The starting design is an 86-residue minibinder against an expressed conserved protein from Taeniidae, a tapeworm family.

Target: MWCVFGLTLLLVALSDSHKVPKPPKPLCEGQLESQKIQELVKTALNSTSPCSTLEKILNGTEQHVHGVKYHFQVQTTQSASCGEVFHGNPVSNLTIFLPSNGTTRPVYYLE

Starting binder: SIRELFNNGPYEVLTEEGMQKIRQDPNIVALIELASVIFLMVDIDPEKAREYYQFLEEVVELMKDEEEKEIIREMLEEIRELLAQQ

Backbone model:
Amino acid sequence: MWCVFGLTLLLVALSDSHKVPKPPKPLCEGQLESQKIQELVKTALNSTSPCSTLEKILNGTEQHVHGVKYHFQVQTTQSASCGEVFHGNPVSNLTIFLPSNGTTRPVYYLE
Amino acid sequence: SIRELFNNGPYEVLTEEGMQKIRQDPNIVALIELASVIFLMVDIDPEKAREYYQFLEEVVELMKDEEEKEIIREMLEEIRELLAQQ
């Protein structure tokens, strides 16, 4: 993963305190294009805005806090089969929290 | 309201009904779900996050399983630190 070097150096510099949450780290383009992140975002959009189809993840961050908290800016298209017509490709802020307990559902928030 | 913007869980944890159900049965699944919502709210509506943090801090003490209780207490510590950065 060609973008890992920059992120790794930043993480090491910022992760130095006991019991303080580590700051969010930016996700590089390779991570945003990964199947894992694409499916995660698509699942969250299906839950929060089922008429929206993911066009592109513009940027995002990942934060490890007894689980994983993601923040994404996503560009979407509205499905023609829904009752409302929306022109353009709006950008929305999507927040996702994945609990470390695998039996508990993720929580989503779409702005 | 915040509860209108979040996806529903098994107990709708941000509603009055959900909070009443949590008080009656403070199980690990419901409390992790509440903590997860608070993790999201810290950046979105920190004053409301403090209110639900206070509720979670109250109900964790009603849990019966000490290992599960400790999991929630660790989440509370991290939430508290995030709120302090606001």

The binder's helix 2 lies across the target's strands, with Phe39 against target Val65 and Phe97, Leu40 against Thr95 and Val107 through Tyr109, and Asp43 in a salt bridge with Lys69. Helix 4 meets target Pro21, Val65 and His66, while the N-terminal loop reaches Val107 and Tyr109. All structures and binding effects here come from calculation, not experiment. Mutated residues are always the binder's, and their partners are the target's.

## Trial 1

Leu5→Asn + Leu40→Phe + Asp43→Ser + Glu74→Arg is predicted to be harmful. No reliable pose emerges, so the new contacts are unknown. Plausibly, phenylalanine crowds the strands where Leu40 sat, and serine cannot replace the charge pairing with Lys69.

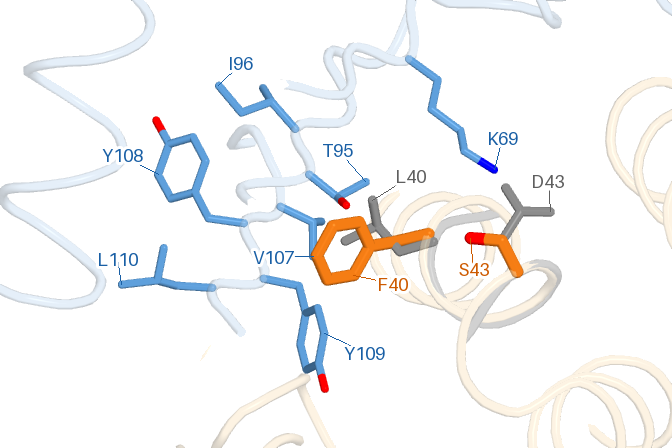
Leu40→Phe and Asp43→Ser overlaid on the earlier pose near Lys69, Thr95 and Tyr109, with old side chains gray, new ones orange and target residues blue. These views use one predicted model apiece and draw its polar contacts as dashes; the text follows the consensus of the predictions, so the two can differ.

## Trial 2

Leu5→Lys + Ile44→Leu + Glu74→Phe is predicted to be harmless, with no real gain. Lys5 and Leu44 both keep contact with Tyr109, probably because each still offers hydrocarbon to the ring. Phe74 rests against His66 instead of hydrogen bonding to it. The starting design remains the current lead.

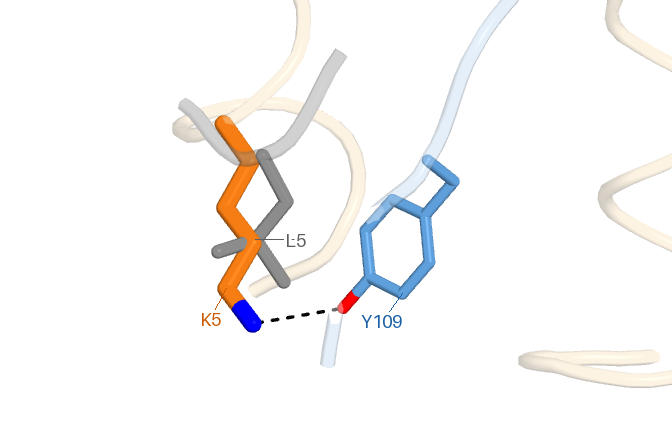
Leu5→Lys beside target Tyr109.

## Trial 3

Phe6→Gln + Asn8→Glu + Gly9→Val + Leu40→Gln comes out as very harmful in the prediction. The binder cannot be placed reliably. Phe6 and Leu40 both covered Val107 and Tyr109, and polar amides are probably poor substitutes on that greasy surface.

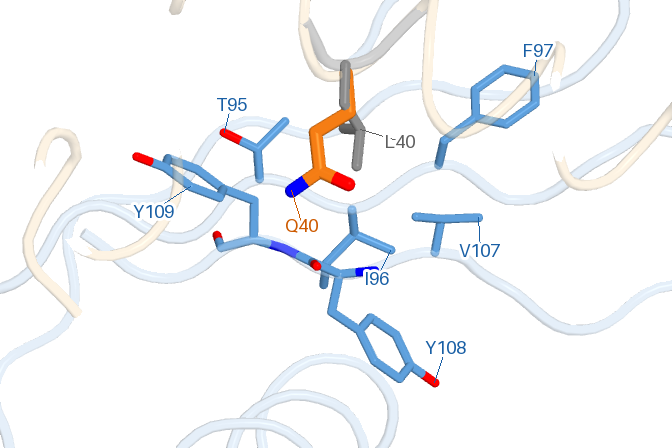
Leu40→Gln overlaid on the earlier pose near target Thr95, Val107 and Tyr109.

## Trial 4

Glu4→Gly + Gly9→Arg + Ile71→Lys is predicted to be helpful and becomes the current lead. None of the new residues touches the target consistently. Elsewhere, Phe39 gains contact with His66 and Ile44 with Thr95, while Glu74 loses its hydrogen bond to His66. The benefit may be indirect, and the contacts do not single out a cause.

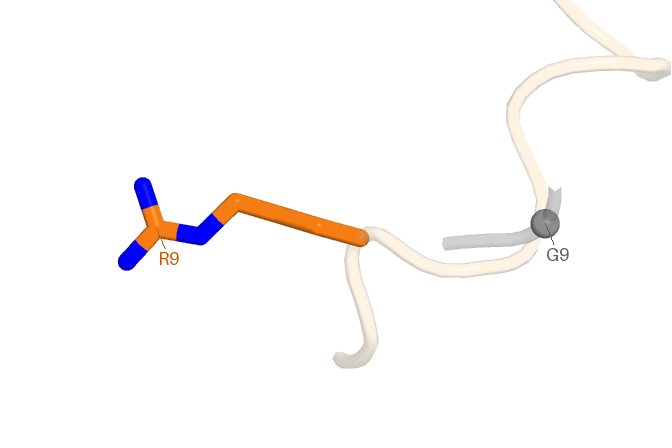
Gly9→Arg with the old binder overlaid on the new pose and no target residue close enough to draw.

## Trial 5

For Arg3→Phe + Leu5→Phe + Tyr11→His + Ile44→Gln, the predicted effect is harmful. Phe3 only grazes Arg105, position 5 remains without a lasting partner, and His11 settles against Tyr109. Gln44 keeps Tyr109 and hydrogen bonds to Thr95, which may not repay the cost of burying a polar group.

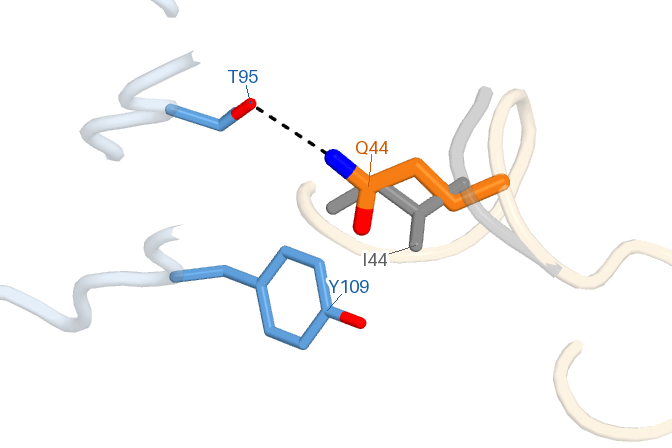
Ile44→Gln beside target Thr95 and Tyr109.

## Trial 6

Leu5→Ile + Tyr11→Phe + Glu33→Gln + Ile44→Thr is predicted to be harmful. The pose shifts, with Ile5 reaching Thr48 and Phe6 reaching Val107, but Phe11 loses the tyrosine's faint contact with Tyr109. Thr44 lets go of Thr95 and Tyr109, suggesting that this position needs a longer, greasier side chain.

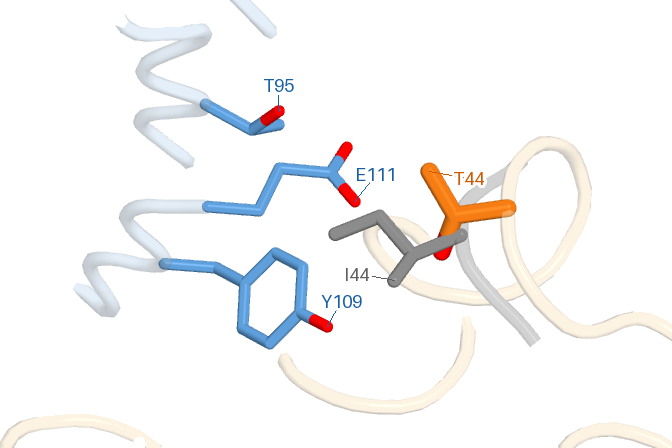
Ile44→Thr near target Thr95, Tyr109 and Glu111.

## Trial 7

Leu5→Asn + Val37→Gly + Leu40→Phe should be very harmful, according to the model. No dependable complex forms. Glycine removes the side chain that met Val107 and may loosen helix 2, while phenylalanine may again be too bulky at position 40.

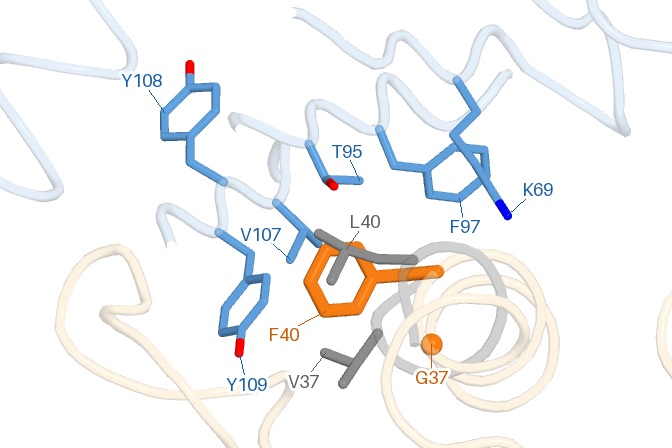
Leu40→Phe and Val37→Gly near target Phe97, Val107 and Tyr109.

## Trial 8

Ser1→Met + Glu33→Tyr + Ser36→Arg + Gln85→Met is predicted to be very harmful, leaving no trustworthy pose. Of the replaced residues, only Ser36 had a firm contact, with Phe97. A long, charged arginine probably does not fit where that small side chain sat.

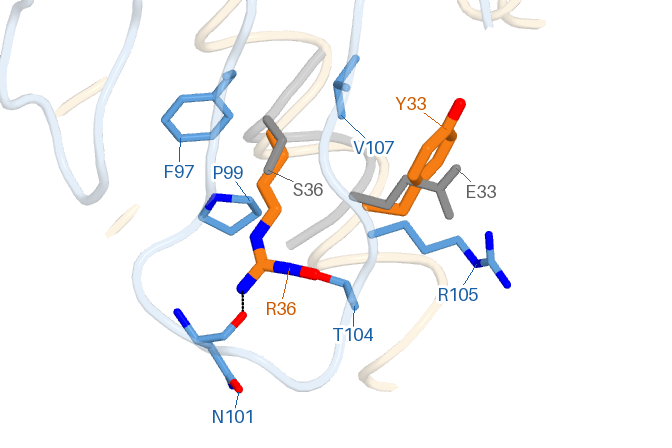
Ser36→Arg and Glu33→Tyr near target Phe97, Thr104 and Arg105.

## Trial 9

With Arg3→Asp + Glu33→Val + Phe39→Arg + Leu40→Ala, the predicted change is severely harmful. The binder's position becomes uncertain. Phe39 had covered Val65, His66 and Phe97, and arginine would bring positive charge to that largely nonpolar patch, close to Lys69. The separate effect of shortening Leu40 cannot be read here.

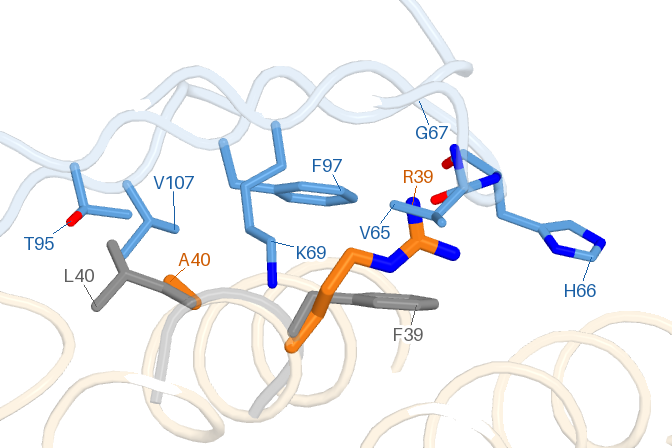
Leu40→Ala and Phe39→Arg overlaid on the earlier pose near target Val65, Lys69 and Phe97.

## Trial 10

Arg3→Asn + Tyr11→Phe + Asp43→Asn + Glu78→Arg is predicted to be strongly harmful, and no convincing pose results. Asn43 cannot form the salt bridge with Lys69. Glu78 had lain against Pro21, Val65 and His66 and hydrogen bonded to the His66 backbone, so reversing its charge may add to the damage.

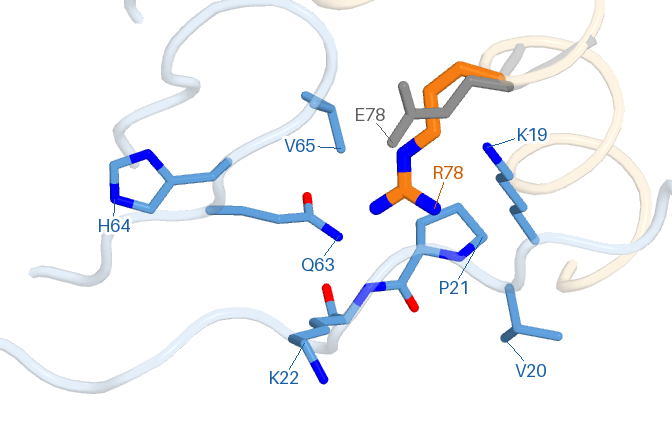
Glu78→Arg overlaid on the earlier pose near target Lys19, Pro21 and Val65.

## Trial 11

The prediction for Arg3→Val + Asp43→Glu + Glu74→Ile is harmful. Glu43 preserves the Lys69 salt bridge, while Val3 and Ile74 only brush Arg105 and His66, respectively. Phe6 gains Val107, but Ile44 loses Thr95. The longer acid may nudge helix 2, though the contacts give no clear explanation.

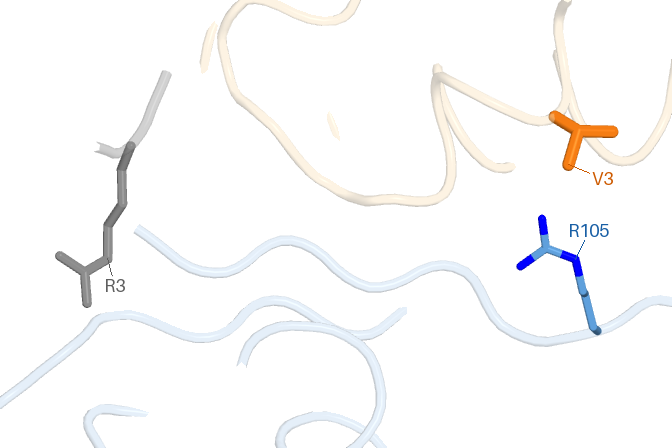
Arg3→Val near target Arg105, with the old binder overlaid on the new pose.

## Trial 12

Asn7→Val + Asp43→Ser + Leu82→Val is predicted to be harmful. Val7 finds Thr48, and Val82 stays against Pro21. Ser43 reduces the Lys69 salt bridge to a hydrogen bond, making the lost charge pairing a likely cost.

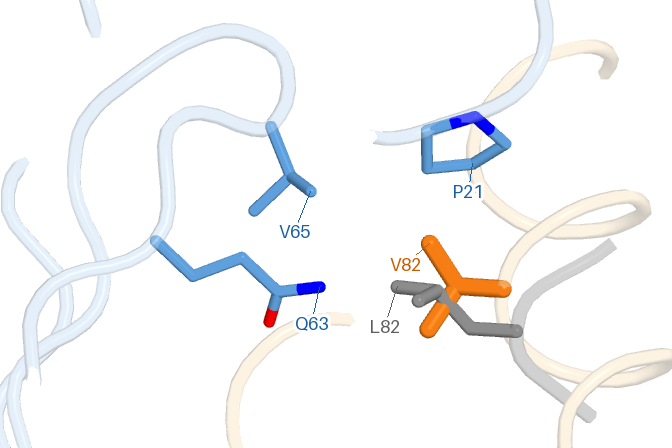
Leu82→Val near target Pro21, Gln63 and Val65.

## Trial 13

Leu5→Asn + Leu40→His + Glu74→Tyr + Glu78→Trp is expected to be very harmful. The model finds no credible placement. Rigid rings replace both Leu40 against the strands and Glu78 beside Val65 and His66, so crowding at either site could be responsible.

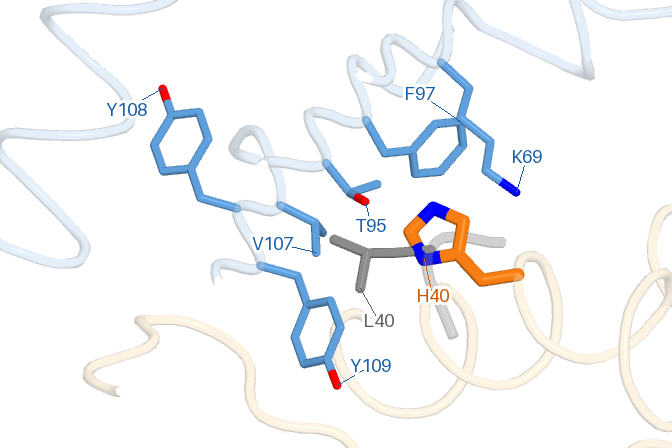
Leu40→His near target Thr95, Val107 and Tyr109.

## Trial 14

Phe39→Met + Leu40→Glu + Met75→Gln is predicted to be severely harmful, with no reliable arrangement of the chains. Glu40 would bury a charge beside Val107 and Tyr109. Met39 gives up the ring that met Phe97, and Gln75 makes a His66 contact more polar, so the cause may be shared.

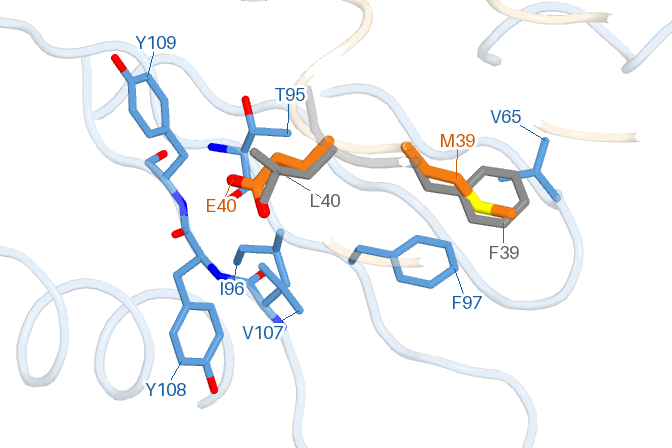
Leu40→Glu and Phe39→Met overlaid on the earlier pose near target Val65, Phe97 and Val107.

## Trial 15

Asn7→Asp + Ile44→Leu + Glu78→Asp looks harmless in the prediction, and the current lead stays. Leu44 keeps Tyr109 but loses Thr95. The shorter Asp78 gives up Val65, yet still touches Pro21 and hydrogen bonds to His66. Small gains, including Ile32 against Pro99 and Met75 against Phe97, may balance these losses.

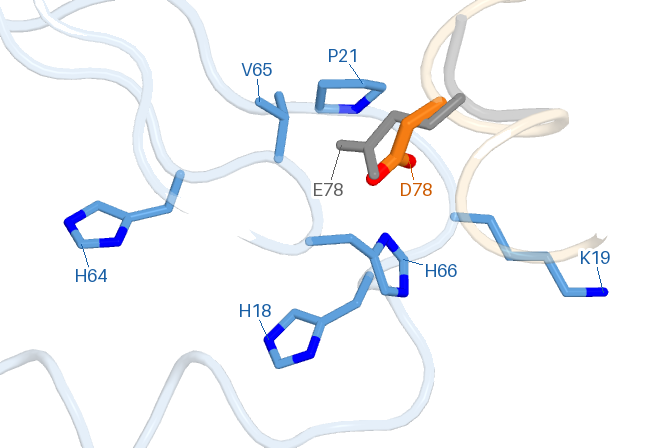
Glu78→Asp near target Pro21, Val65 and His66.

## Trial 16

Arg3→Asn + Leu5→Ile + Ser36→Ala + Leu40→Ala is predicted to be very helpful and becomes the current lead. Ala36 keeps Phe97, while Ala40 retains only Val107 of leucine's partners. The loop now engages: Ile5 meets Thr48 and forms a backbone hydrogen bond with Leu110, Ile2 reaches Tyr109, and Phe6 covers Val107 and Tyr109.

Alanines suit a helix, and the smaller residue 40 may make room for the loop. No mutation can take sole credit, and Asn3, Ile5 and Ala40 each appeared earlier in harmful combinations.

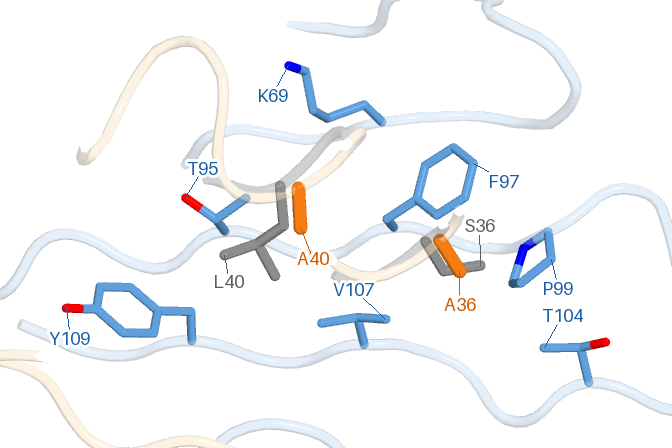
Leu40→Ala and Ser36→Ala near target Phe97, Val107 and Tyr109.

## What the target wants

The best design overall combines the mutations of trials 4 and 16. It is predicted to bind far better than the start, with a confidently modelled interface.

Final binder: SINGIFNNRPYEVLTEEGMQKIRQDPNIVALIELAAVIFAMVDIDPEKAREYYQFLEEVVELMKDEEEKEKIREMLEEIRELLAQQ

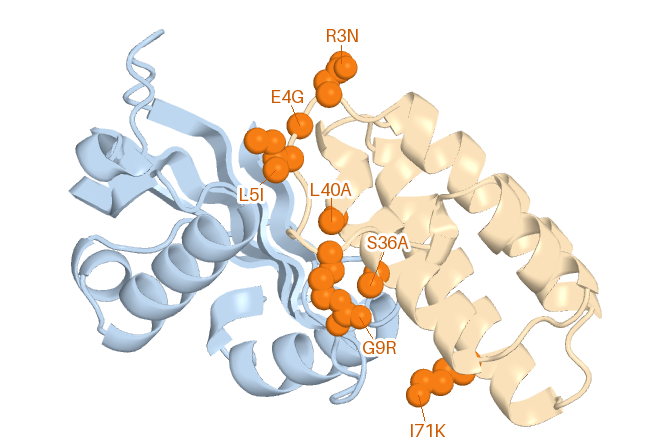
The final complex, with the target pale blue, the binder pale orange and side chains that differ from the start as orange spheres.

On helix 2, the predictions favor an aromatic Phe39 against target Val65, His66 and Phe97, a short acidic Asp43 for Lys69, and isoleucine or leucine at 44 against Tyr109. Small alanines at 36 and 40 work in the final combination, facing Phe97 and Val107. On helix 4, they favor an acid at 78 near His66, with nonpolar Met75 and Leu82 beside His66 and Pro21.

The binder's N-terminal loop supplies much of the rest. Ile2, Ile5 and Phe6 provide nonpolar cover, while Asn7 and Tyr11 hydrogen bond to the target backbone around Pro106. Target Arg105 pairs with binder Glu33, although it also sits near the like-charged Arg9.

The predictions disfavor rings or polar side chains at 40, arginine at 36 or 39, polar residues at 44, arginine or tryptophan at 78, and replacing Asp43. Each preference is inferred from mutations made in groups, so none is established on its own.